# Fitting a minibinder to a resolvase HTH domain-containing protein

The starting design is a 65-residue minibinder that lays two helices against a mostly helical site. Its target is a resolvase HTH domain-containing protein from Bacillales, possibly one domain of the full protein.

Target sequence: MARGPKLNDRKKEKIRQLLAEGYAKNAVAKKVGVSWATVDKVSKEDADGLETLREQKKEQWIKESWKTIYLYMQHVQSEKVIKRTGARDSAILIGTLHDKMLKAKELELKQQELELKRKEIEEPQTSRVIIVDDVPEVETDE

Starting binder sequence: SSPAMDAAMLAILDIIEADFRESLERLEEEAAEAGGDEDEEDKQTIVLIRAALRKIDTMQRILRQ

Backbone model:
Amino acid sequence: MARGPKLNDRKKEKIRQLLAEGYAKNAVAKKVGVSWATVDKVSKEDADGLETLREQKKEQWIKESWKTIYLYMQHVQSEKVIKRTGARDSAILIGTLHDKMLKAKELELKQQELELKRKEIEEPQTSRVIIVDDVPEVETDE
Amino acid sequence: SSPAMDAAMLAILDIIEADFRESLERLEEEAAEAGGDEDEEDKQTIVLIRAALRKIDTMQRILRQ
């Protein structure tokens, strides 16, 4: 009786959300209870919109990844965890994570710099804004 | 994000995942040995670790895409 387009629209949106989260089409079909062909059709109906949604999800989950990494770093530095792990093993873990976090942040900043340089090349040479190209927060030899 | 940045974040998440899986395995073994008399804090920790591992799985899947 009320099984018309609204139910199909909800399933379509669920399919699109799962595809944007990186699930393969067969996994999406199983999770939603539809055929692989239905998932394939939905993925092609608005491929550009799906790609935009994928980019948004990746940005969202990168932010969630940083939150998780920071919380974990706080956790492993807590007195309870250091006491259970021991000072030597805690120092190794914290140092390793700190170095990897700094490397990941460095790569993120390099990507932002490259995107700004690509924008300058793609725009006309009439730019009137003086942009500070480097961020002078910390410049140490690490 | 770039492929190099994605790989760097994956390396961190792999370390966190390995630690949580080791802790989960230890806590589940202790719970099985206790025969239903396990610490309430440990029961809650198991639930929290499983939830964190589900989030980490999603992060890793998206970064590997």

The binder's first helix presents a hydrophobic stripe, including Met5, Met9, Ile12 and Ile16, to target residues such as Ile62, Ile69 and Leu107. Its second helix gathers Thr58, Met59 and its own Ile62 around the target's Trp61.

All structures here, and all verdicts on whether binding rises, falls or holds, are computed rather than measured. Each candidate is made from the incumbent, the best design so far, and compared with it.

## The tip of the second helix

Changing binder Arg61 to Gln is predicted to diminish binding sharply. The arginine lies against the target's Gly22 and Tyr23, hydrogen bonding to Tyr23 and the backbone of Glu21. Glutamine is shorter and uncharged, so it may fail to span this loop, though the candidate has no reliable binding arrangement to inspect.

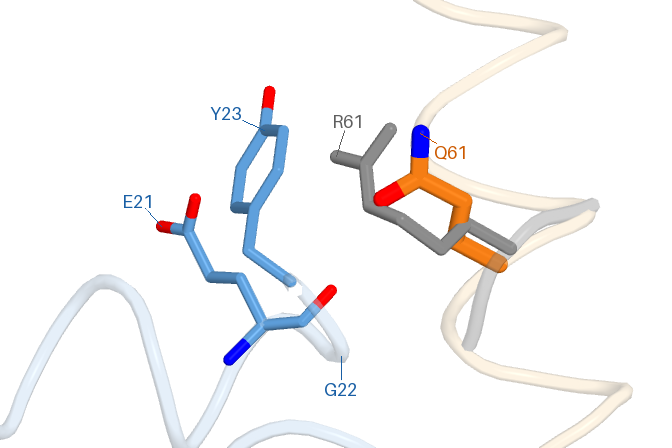
Binder Arg61 to Gln, overlaid on the earlier pose, with the old side chain gray, the new one orange and target Glu21, Gly22 and Tyr23 blue. The close-ups each come from a single predicted structure, whose polar contacts are dashed; only those that persist from model to model count as bonds in the text.

Next door, binder Ile62 to Arg has a strongly negative predicted effect. Isoleucine nestles among the target's Glu21, Lys58 and Trp61, whereas the mutant cannot be placed with confidence. A long, positive side chain probably fits poorly here, especially beside a lysine.

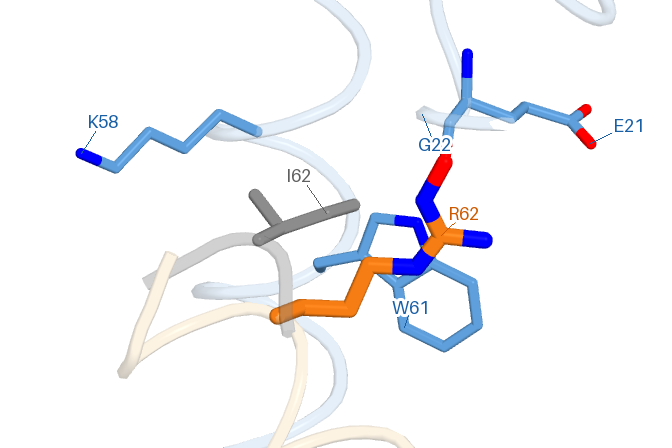
Binder Ile62 to Arg, with target Glu21, Lys58 and Trp61.

## The hydrophobic stripe of the first helix

Together, binder Ile12 to Trp and Ile16 to Met are predicted to be very harmful. Both isoleucines touch the target's Ile69, with Ile12 also meeting target Lys100 and Met101, and Ile16 meeting target Tyr72. No convincing complex emerges. Crowding by tryptophan is plausible, but the mutations' effects cannot be separated.

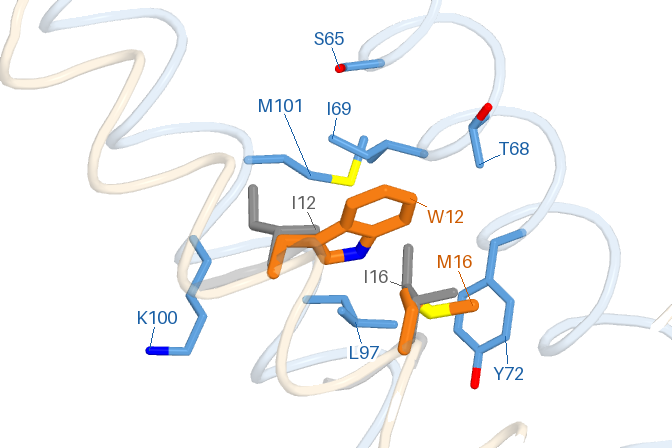
Binder Ile12 to Trp and Ile16 to Met, overlaid on the earlier pose, with target Ile69, Tyr72, Lys100 and Met101.

For binder Ile16 to Glu, the predicted effect is negative. The binder sits differently, and the position trades its packing against target Ile69 and Tyr72 for a salt bridge to target Lys80. This suggests that the original nonpolar site resists burying a charge.

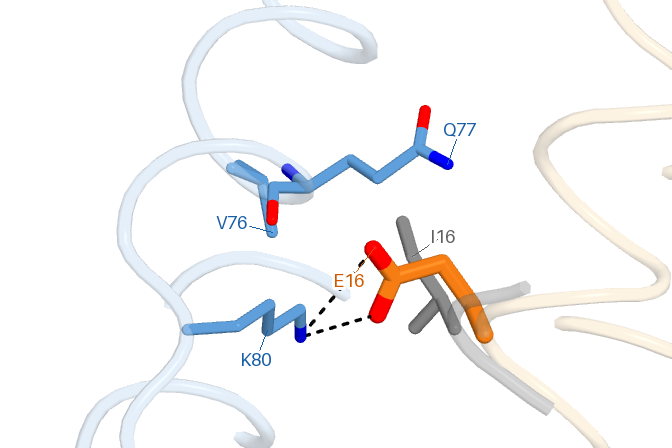
Binder Ile16 to Glu, with the old binder overlaid on the new pose beside target Val76, Gln77 and Lys80.

Mutating binder Ile12 to Glu is predicted to diminish binding greatly. Its seat among target Ile69, Lys100 and Met101 gives way to an uncertain placement. Despite the nearby lysine, the site seems to need hydrocarbon: much of a lysine side chain is itself nonpolar.

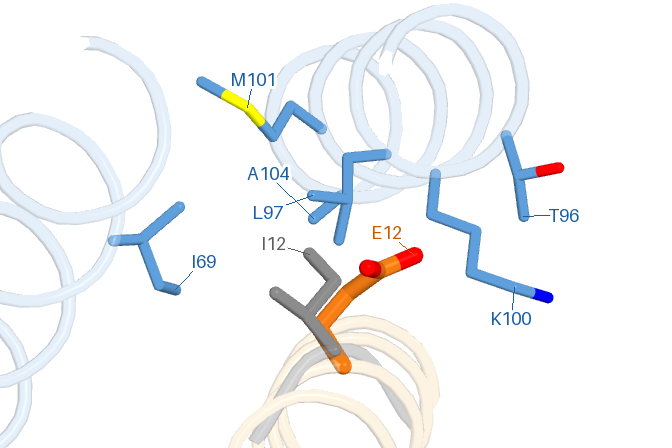
Binder Ile12 to Glu, overlaid on the earlier pose, with target Ile69, Lys100 and Met101.

Near the start of the helix, binder Met5 to Leu is predicted to boost binding. Leucine keeps contact with target Leu107 and Glu108 and exchanges target Ile62 for Ala104, while binder Met9 also leaves that isoleucine. Being less flexible than methionine, leucine may cost less to hold in place. This candidate becomes the incumbent.

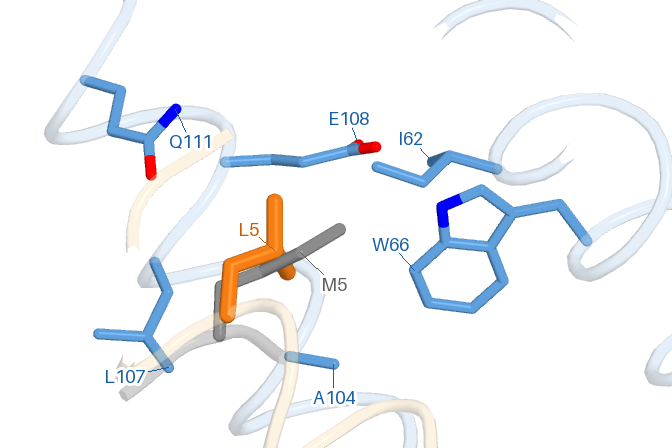
Binder Met5 to Leu, with target Ile62, Ala104, Leu107 and Glu108.

Binder Ile15 to Phe is predicted to be harmless, without a clear gain. The ring still touches target Leu97 but meets Leu93 in place of Lys100, apparently an even trade. The incumbent keeps isoleucine.

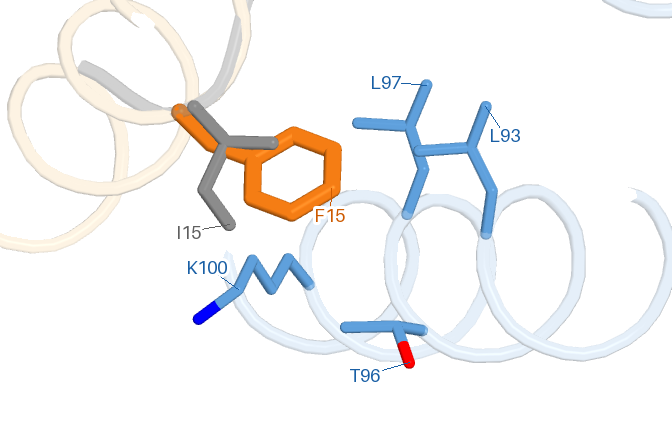
Binder Ile15 to Phe, with target Leu93, Leu97 and Lys100.

With binder Leu5 to Tyr, the predicted effect is positive. Tyrosine retains leucine's partners, recovers target Ile62 and hydrogen bonds to target Trp66. Binder Ser1 also gains a hydrogen bond to target Lys58. A broad ring with a polar tip likely suits this site by both filling it and reaching the tryptophan. Tyr5 is carried forward.

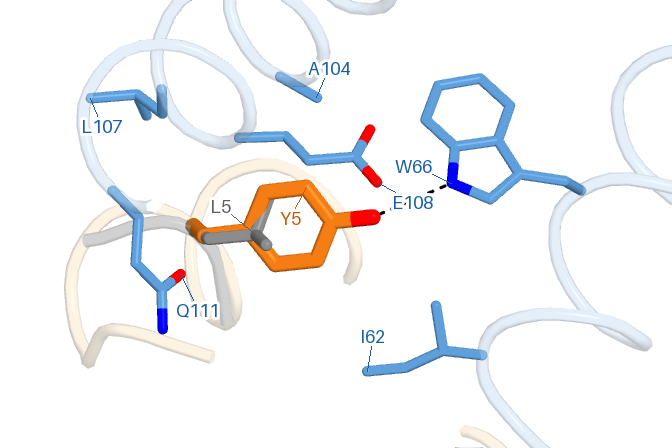
Binder Leu5 to Tyr, with target Ile62, Trp66, Ala104, Leu107 and Glu108.

## Around the target's Trp61 and Tyr72

Pairing binder Lys55 to Arg with Thr58 to Asp is predicted to diminish binding severely. Beforehand, the lysine grazes target Trp61 and the threonine rests against it. Afterward, the complex is too uncertain to show which mutation matters.

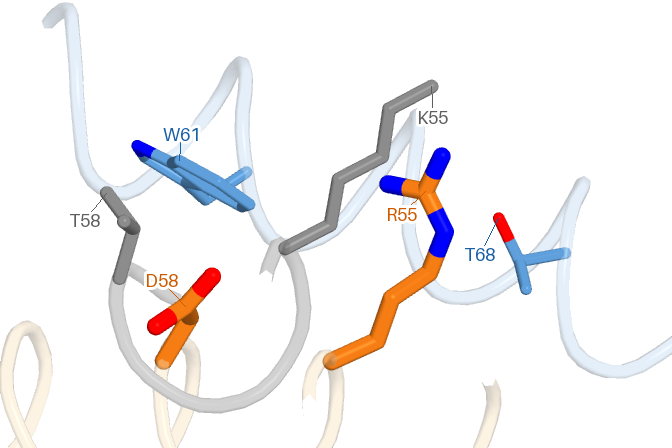
Binder Lys55 to Arg and Thr58 to Asp, with target Trp61 and Thr68.

On its own, binder Thr58 to Asp is predicted to be very harmful, enough to account for the pair's result. Aspartate still touches target Trp61, but the binder shifts, its Arg61 losing contact with target Glu21 and its Gln65 losing a hydrogen bond to the backbone of target Ala20. The aromatic ring probably prefers threonine, with its methyl group, to a carboxylate that needs water.

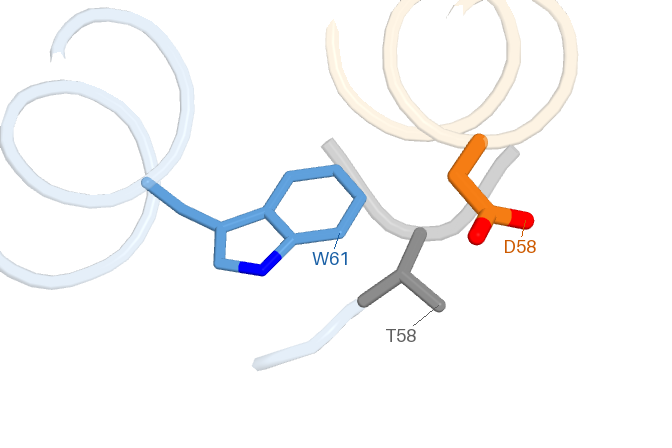
Binder Thr58 to Asp, with target Trp61.

The combination of binder Asp19 to Asn and Lys55 to Arg has a negative predicted effect. Aspartate leans on target Tyr72 and hydrogen bonds to it, while asparagine touches target Leu93 instead. Binder position 55 only brushes target Trp61 either way. Losing the tyrosine is the likelier cause, although neither mutation is tested alone.

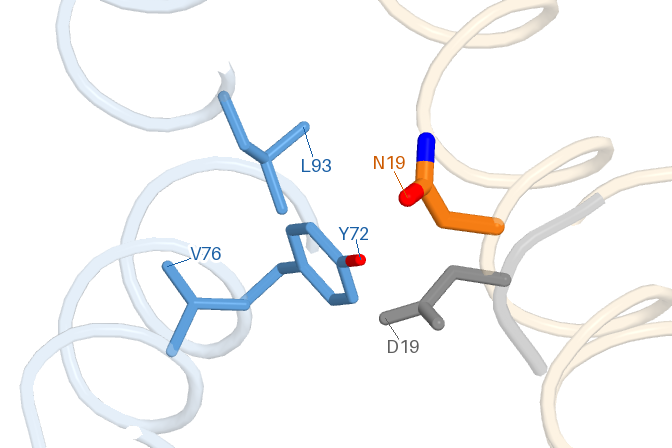
Binder Asp19 to Asn, with target Tyr72, Val76 and Leu93.

Trimming binder Ile62 to Val leaves predicted binding about level. Valine, also branched and nonpolar, keeps the same target neighbors: Glu21, Lys58 and Trp61. Some contacts lapse elsewhere, including binder Arg61's hydrogen bond to the target backbone, at no evident cost. The incumbent stands.

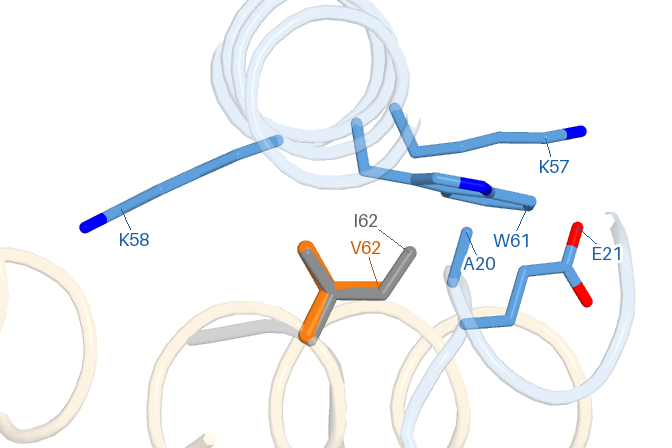
Binder Ile62 to Val, with target Glu21, Lys58 and Trp61.

Combining binder Met59 to Ser with Ile62 to Val is predicted to be helpful. Methionine spreads across target Trp61, Glu64, Ser65 and Thr68, whereas serine simply hydrogen bonds to Ser65. Valine keeps isoleucine's partners. Elsewhere, binder Met9, Ile16 and Ile56 gain contact with target Ser65, Leu97 and Thr68, respectively.

Since valine alone is neutral, the gain probably depends on position 59, where less bulk may let both helices settle against the target. Both mutations enter the incumbent.

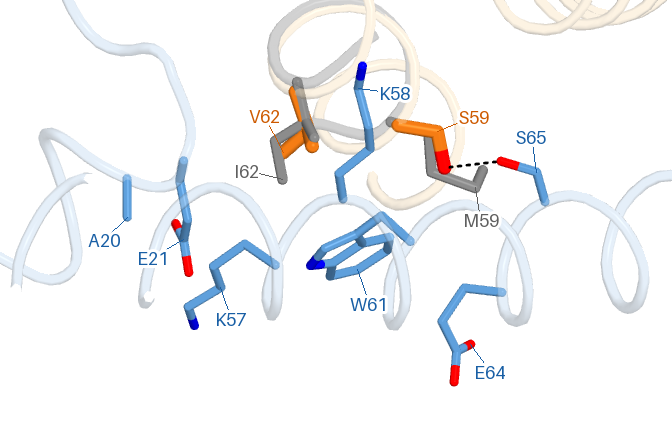
Binder Met59 to Ser and Ile62 to Val, with target Glu21, Lys58, Trp61 and Ser65.

## The target helix from Lys58 to Ser65

The predicted effect of binder Asp6 to Asn is neutral. A salt bridge to target Lys58 gives way to a glancing contact with target Ile62. New contacts may compensate, including binder Val62 with target Lys57 and binder Gln65 with target Gly22 and Arg54. Aspartate stays.

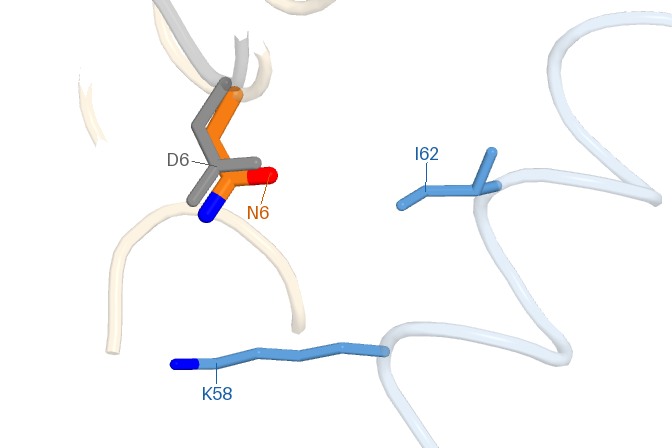
Binder Asp6 to Asn, with target Lys58 and Ile62.

Shortening binder Leu63 to Val is predicted to be harmless. Leucine rests on target Lys58 and Ile62, which valine scarcely reaches, while binder Val62 picks up target Lys57. Close packing at this position seems dispensable, but with no gain the mutation is not kept.

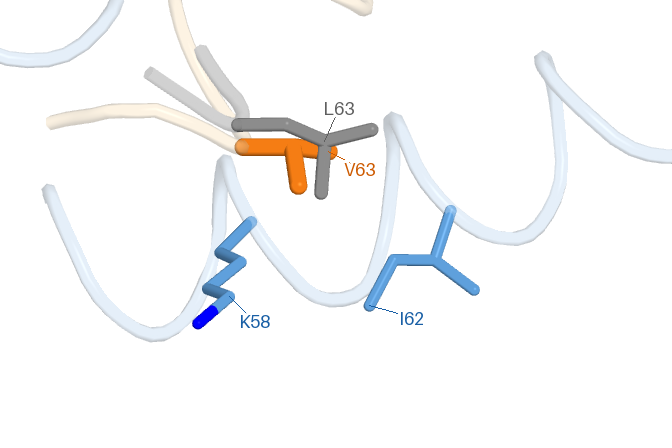
Binder Leu63 to Val, with target Lys58 and Ile62.

Binder Ser59 to Ala is predicted to preserve binding. The hydrogen bond to target Ser65 disappears, and alanine touches target Trp61. This suggests that serine's advantage over methionine owes more to its size than to its hydroxyl. The incumbent retains serine.

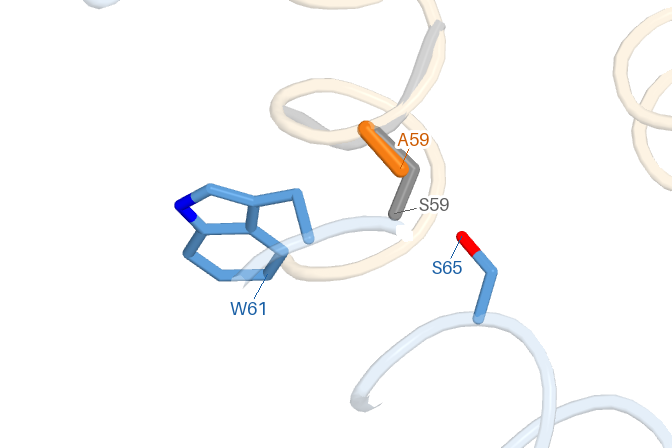
Binder Ser59 to Ala, with target Trp61 and Ser65.

## Beside the target's Ala104

Enlarging binder Ala8 to Leu makes little predicted difference. Leucine keeps contact with target Ala104 and adds Lys100 and Lys103. However, binder Ser2, Ala4 and Met9 lose their respective contacts with target Gln111, Leu107 and Ser65, which may cancel the local gain. Alanine remains.

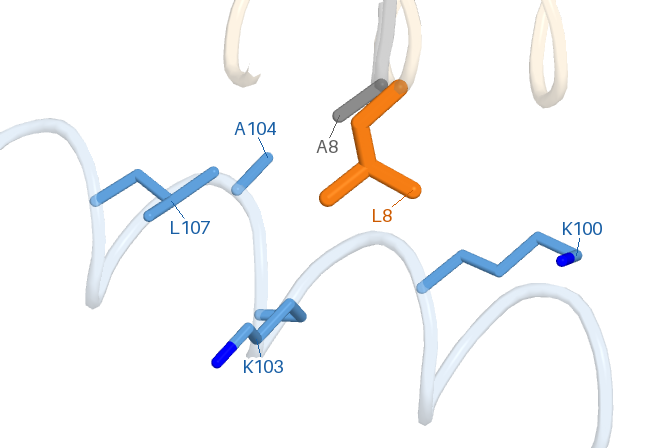
Binder Ala8 to Leu, with target Lys100, Lys103, Ala104 and Leu107.

## The whole interface

The best design overall carries Met5 to Tyr, Met59 to Ser and Ile62 to Val. It is predicted to bind far better than the starting design, and its interface is modelled with confidence.

Final binder sequence: SSPAYDAAMLAILDIIEADFRESLERLEEEAAEAGGDEDEEDKQTIVLIRAALRKIDTSQRVLRQ

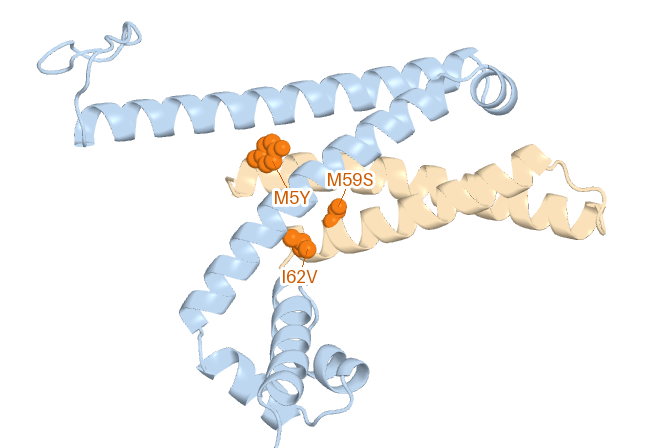
The final complex, with the target pale blue, the binder pale orange and side chains that differ from the start as orange spheres.

On the binder's first helix, the predictions favor tyrosine at position 5, where it can both pack and hydrogen bond, and branched hydrophobic side chains at 12 and 16. They more tentatively favor keeping Asp19 against target Tyr72. On the second helix, they favor Thr58 against target Trp61, a small residue at 59, Arg61 along the target's loop, and valine or isoleucine at 62. Binder positions 6, 8, 15 and 63 each tolerate the one alternative tried.

Above all, the predictions favor keeping new charges out of the packed binder positions 12, 16, 58 and 62. Extra bulk deserves caution too, since a side chain that touches more of this target may cost contacts elsewhere.